A minibinder against a DUF2147 domain-containing protein

The target was a DUF2147 domain-containing protein from Sphingomonadales.

Target sequence: MRHRRAIYAFAALAMVNGIAADARSSADQRQIAQLDLSGSWQQADGDVLHFTQDGTSLTSRYRERSANNDADDIDFTATIHGNLVYGAHRAPFSRAMQKKCALQIWVGMGLTLNEGGTELRGFRGDRIVDPESCNVTDSAPVAVVYTRIADSATAQ

Starting binder sequence: MKLSAKERAAVRKILEFSAFNAIAEIVEGDEKGKKVFKRKIKSLASYYGVSEEEIKEMAKDVLENGEKLRKDVEKFGVTPEEIDAAIEKILS

Structure prediction before any mutation:
Amino acid sequence: MRHRRAIYAFAALAMVNGIAADARSSADQRQIAQLDLSGSWQQADGDVLHFTQDGTSLTSRYRERSANNDADDIDFTATIHGNLVYGAHRAPFSRAMQKKCALQIWVGMGLTLNEGGTELRGFRGDRIVDPESCNVTDSAPVAVVYTRIADSATAQ
Amino acid sequence: MKLSAKERAAVRKILEFSAFNAIAEIVEGDEKGKKVFKRKIKSLASYYGVSEEEIKEMAKDVLENGEKLRKDVEKFGVTPEEIDAAIEKILS
């Protein structure tokens, strides 16, 4: 019974939020209306991403070319619900592996935004690929961290 | 806690693939290859509920003694010298 209430709180806690929202300060409403995750973010590995938010949709794209991607390749696509961001993340592979095996693999992802709106932290799935056979099997989930940065943090 | 024999075989396959990707990334000049590999070690330890040291020991063995790993990387046109240098970066 109590666990059902916790799950319901993520989907739509209208009964509690409705009562609290009527009495709440306008600061919370302004933050929600002004909260926009669009902009530059950096992974813990150093990659810089461009986030684009459209309503509850969020897309992350690589700012620059690296061993695993070309510029503007999709890093993830996701849905935003409150502080929860969930969707599909690209499983990163070297360009050599991607070319040899013709791979584009998507894995599930779930992230939580911190209170300051500056950090997304959570997990994504992962896959392994045999470089000779190109067979794909499951791997352990991987921790993911994104930190908001200034739009000029990289050379453009 | 320790990995079972079945779990050790599964972890070794994951480490071989992770090492392959890390070497390829380093050879292509992406210095992140070391960080990505180290993060995978931590994720495996957390997922299986074992010490990082157990996973690190397996990872070192894969990098230093992995005949399949070396053959796989060489098939992508990486020279033995490049492989050795990349492995040294990962282990340093």

All structures and binding effects described here came from computation rather than measurement.

The first variant combined N21Y in binder helix 1 with F76L in helix 4, and predicted affinity fell sharply. N21 had only grazed target F93 and S94, whereas F76 had rested against target A96, K100 and P131. The variant could not be placed reliably, so neither replacement could be singled out. The starting design remained the running best.

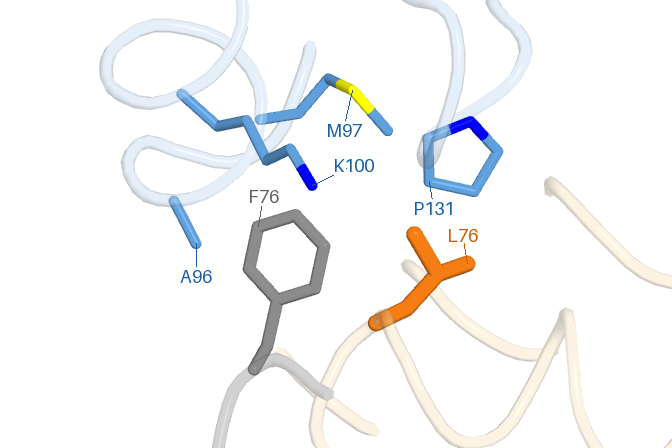
F76L is overlaid on the earlier pose near target A96, M97, K100 and P131, with the old side chain gray, the new one orange and target residues blue. In every panel, a dashed line is a polar contact in that particular model; a bond that most other predictions lack is treated as absent in the text.

F20Y and E25P, both in helix 1, ranked far worse. F20 had lain against target M97 and P131, while E25 had touched target A67 and hydrogen-bonded to N68. No dependable complex emerged, but proline may have distorted the helix, or the tyrosine hydroxyl may have suited its nonpolar neighbors poorly.

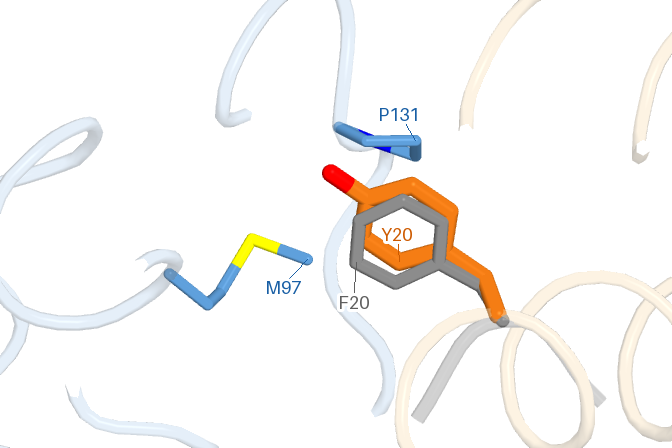
F20Y is shown beside target M97 and P131.

With E25A in helix 1 and E74K in helix 4, predicted affinity decreased. Alanine could not supply the side-chain hydrogen bond to target N68, and E74 had made no lasting contact. Loss of that bond was a plausible cause, although the variant's binding geometry was uncertain.

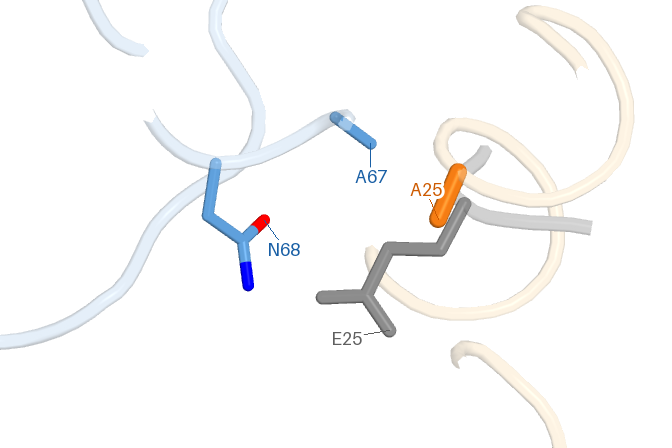
E25A is shown beside target A67 and N68.

The helix 1 pair F17N and E25N ranked better and became the running best. The F17 ring had contacted target F93, I128 and V129; N17 kept I128 and hydrogen-bonded to the V129 backbone. N25 preserved the contacts with target A67 and N68 and reached S94, to which binder N21 now formed hydrogen bonds. These gains may have outweighed contacts lost by binder I14, K32 and K40, but neither replacement could take the credit alone.

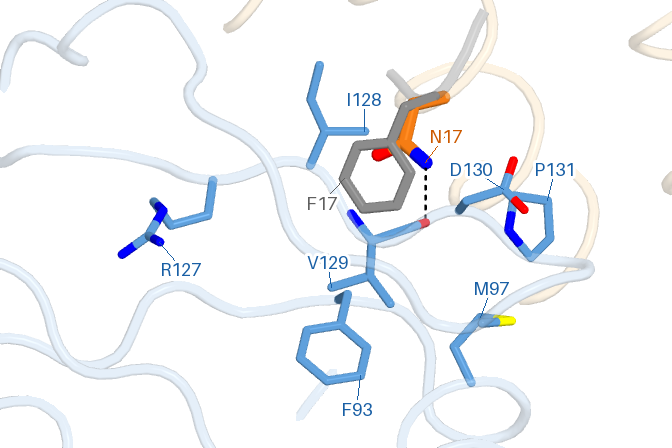
F17N is shown among target F93, M97, I128 and V129.

Predicted affinity fell steeply with E28W in helix 1 and Y48V in helix 2. E28 had only brushed target R95 and A96, as Y48 had target A140. Such marginal contacts did not explain the result, and the variant had no reliable placement.

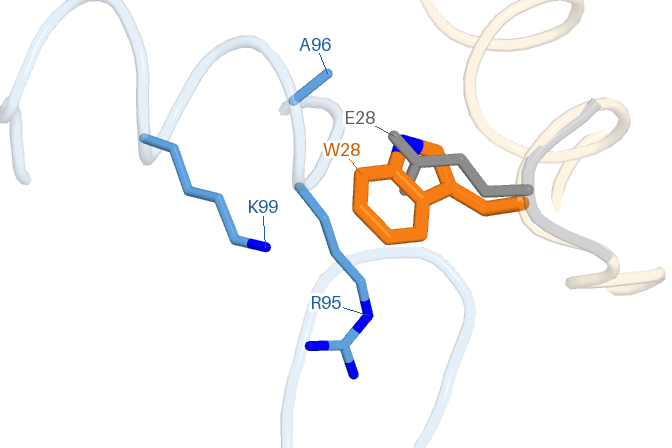
E28W is overlaid on the earlier pose near target R95, A96 and K99.

N17F and F20L in helix 1 were expected to enhance affinity greatly, and both were carried forward. The restored ring gave up the backbone hydrogen bond but spanned target F93, M97, I128 and V129, while the smaller L20 kept M97 and lost P131. Binder I14, K32 and K40 recovered their contacts, although R39 lost a salt bridge to target D45. Covering the hydrophobic patch probably helped, now with N25 also in place.

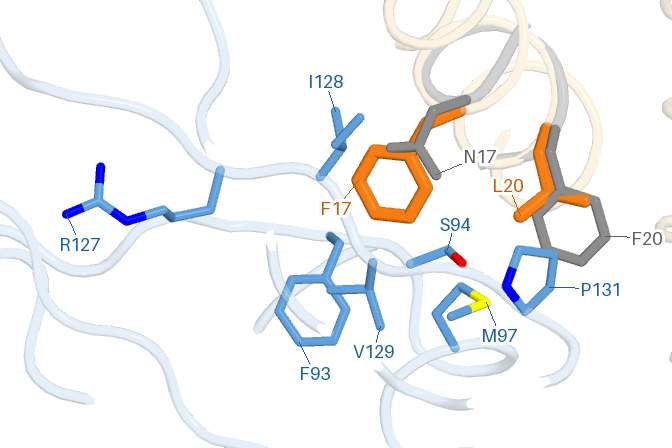
N17F and F20L are shown with target F93, M97, I128, V129 and P131.

A variant carrying F17Y in helix 1 and D72R in helix 4 ranked far worse. Tyrosine added a hydroxyl to a ring in nonpolar surroundings, where burying it could be costly. D72 had touched target P131 near the like-charged E132, so arginine might have relieved repulsion, but it was also much bulkier. Without a trustworthy complex, the cause stayed open.

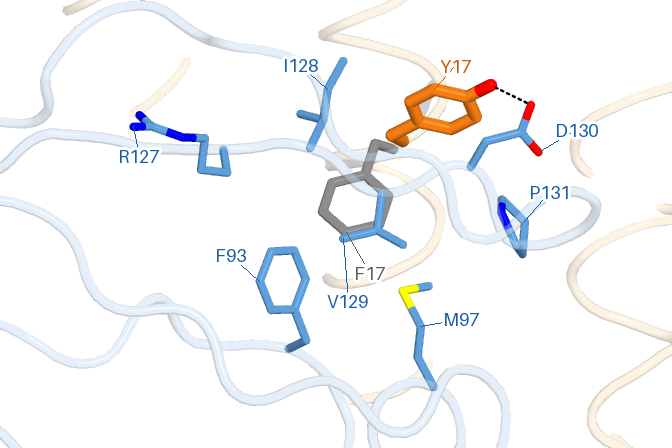
F17Y is shown among target F93, M97, I128 and V129.

Combining F17S in helix 1 with S43V in helix 2 brought a large decrease in predicted affinity. S43 had merely skimmed target P141, V142 and A143, whereas F17 had covered the hydrophobic patch. Exchanging that ring for a small polar group seemed the likelier cause, though no convincing binding mode was found.

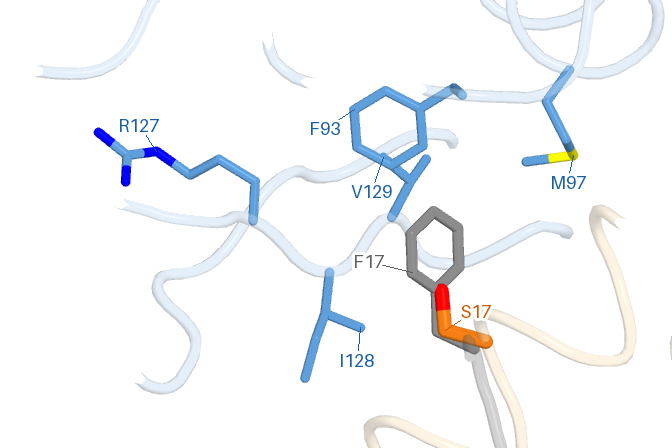
F17S is shown with target F93, M97, I128 and V129.

N21Q in helix 1 and K38R in helix 2 left predicted affinity essentially unchanged and were not kept. Q21 still hydrogen-bonded to target S94, but traded the backbone bond and packing there for contact with F93, perhaps an even exchange. Neither residue at binder position 38 engaged the target consistently.

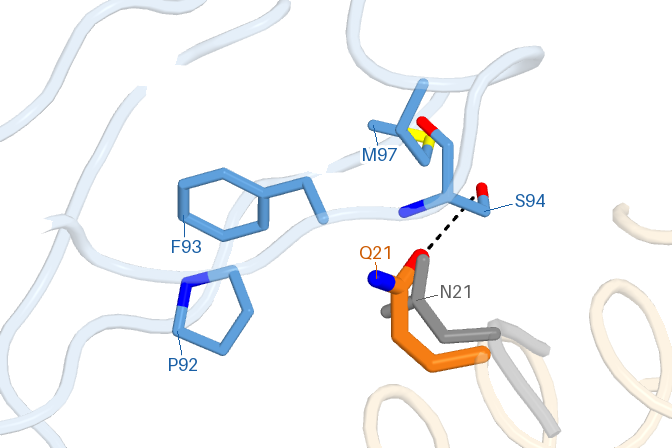
N21Q is shown beside target F93 and S94.

The single replacement K40R in helix 2 was expected to reduce affinity greatly. Lysine had formed a salt bridge with target D126 and hydrogen bonds to S139 and the A140 backbone. In this model arginine kept only the salt bridge, and binder K32 lost its packing against target D47. Preserving the charge without the hydrogen bonds was apparently insufficient.

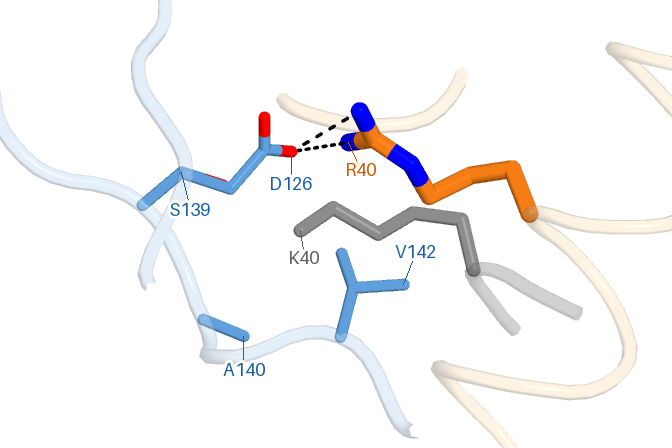
K40R is shown with target D126, S139 and A140.

With F76L alone in helix 4, predicted affinity rose, giving a new running best. Leucine stayed against target M97 and K100 while giving up A96. The contacts offered no clear reason for the gain, though a smaller hydrophobic group may have fitted more easily. This cast suspicion on N21Y in the first variant, albeit in a different background.

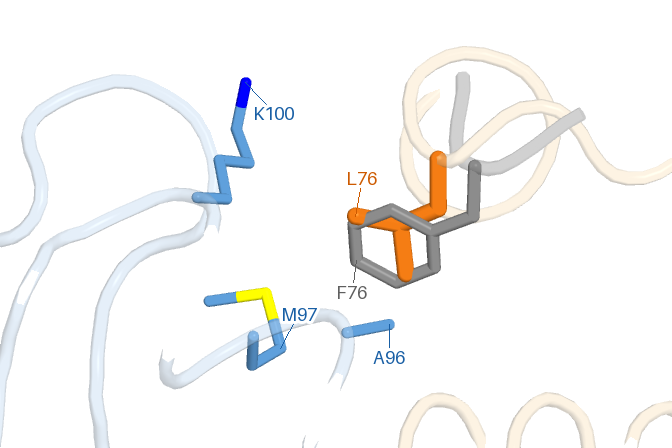
F76L is shown beside target A96, M97 and K100.

N21Q in helix 1 together with K75I in helix 4 ranked worse. Q21 retained the hydrogen bonds to target S94, though not the packing. I75 lay against target K100, P131 and E132 but could not replace the lysine's salt bridge to E132. Since N21Q had earlier appeared in a neutral variant, the lost charge pair was the likelier cause.

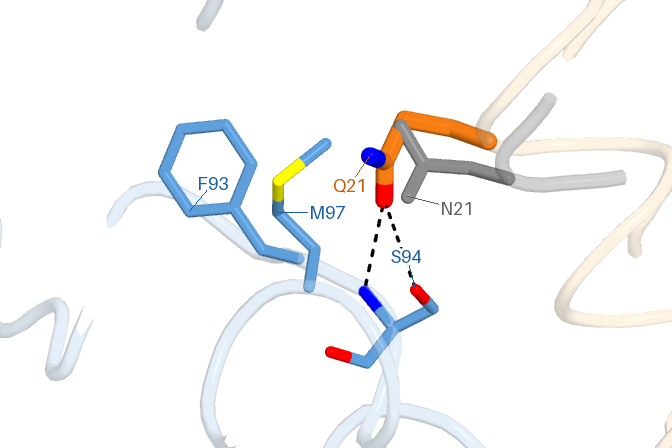
N21Q is shown with target F93, S94 and M97.

Predicted affinity decreased with V36A in helix 2 and D72Q in helix 4. Glutamine kept the contact with target P131 and removed a negative charge near E132, and binder N25 gained contact with target S94, so the interface did not explain the decline. Binder position 36 made no sustained target contact, but alanine there might have loosened the binder's own packing.

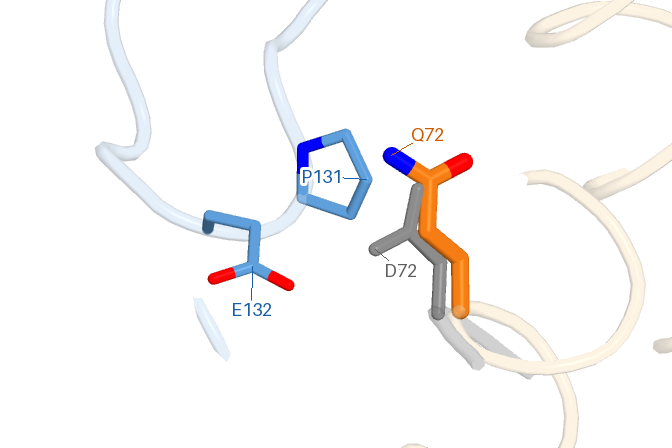
D72Q is shown beside target P131 and E132.

K40R in helix 2, paired with E64L in helix 3, ranked about level with the running best and was not adopted. This time arginine retained the bonds to target D126, S139 and A140, added one to the P141 backbone and touched V142. Binder position 64 had no stable target contact in either form. The intact hydrogen bonds may explain why arginine was now tolerated, though the part played by E64L was unresolved.

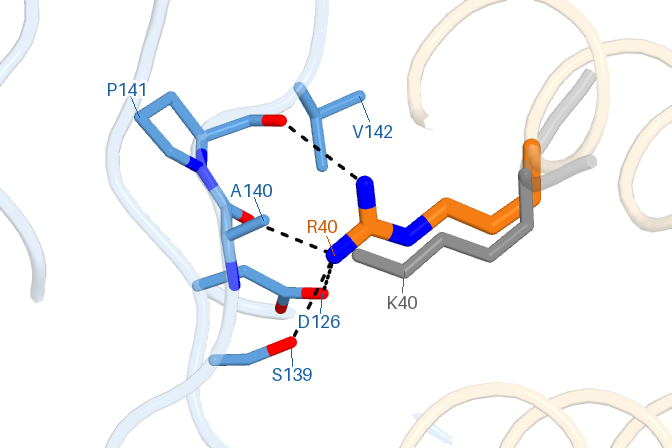
K40R is shown with target D126, S139, A140, P141 and V142.

When F17N was made alone in helix 1, predicted affinity fell sharply. Asparagine again touched target I128 and bonded to the V129 backbone, but lost F93 and M97. New contacts from binder N25 to target S94 and from binder R39 to target D45 evidently did not compensate. The earlier gain from F17N with E25N may therefore have come despite the loss of the ring.

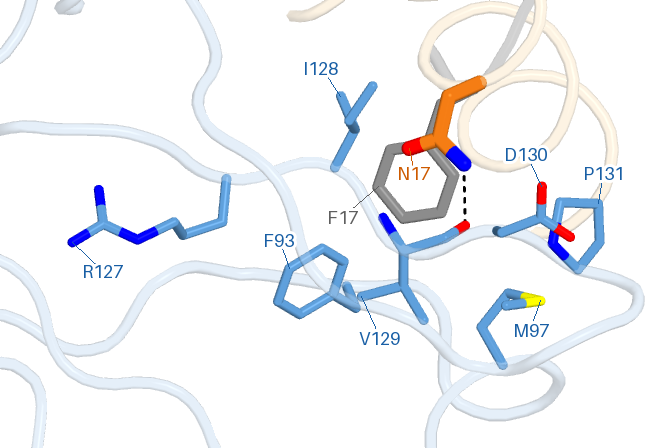
F17N is shown among target F93, M97, I128 and V129.

The overall best design carried F20L, E25N and F76L. It ranked far better than the start, and its interface was predicted with confidence.

Final binder sequence: MKLSAKERAAVRKILEFSALNAIANIVEGDEKGKKVFKRKIKSLASYYGVSEEEIKEMAKDVLENGEKLRKDVEKLGVTPEEIDAAIEKILS

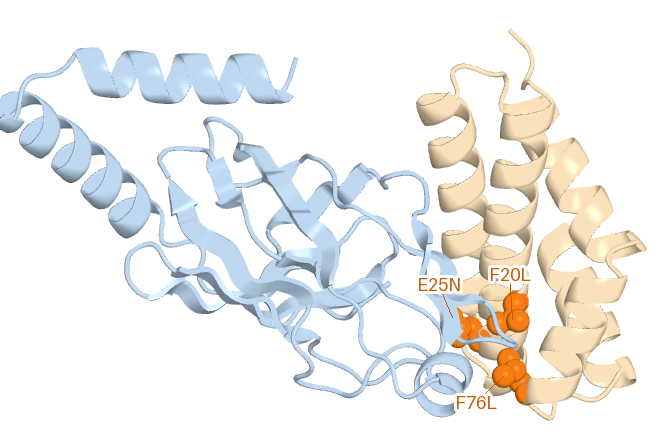
The final complex is shown with the target pale blue, the binder pale orange and side chains that differ from the start as orange spheres.

The predictions favored a binder with phenylalanine at position 17 against target F93, M97, I128 and V129, supported by leucines at 20 and 76 beside target M97. Around this hydrophobic center they favored amides at 21 and 25, bonded to target S94 and N68, and lysines at 40 and 75, paired with target D126 and E132. Position 40 appeared to need its hydrogen bonds as well as its charge. Binder E28 and K32 added salt bridges to target R95 and D47.

The clearest things to avoid were a small polar residue at 17 and disruption of the bonds around 40. Tyrosine at 17, 20 or 21, proline or alanine at 25, tryptophan at 28, and replacement of D72 or K75 also accompanied lower predicted affinity, although each was tested only alongside another change.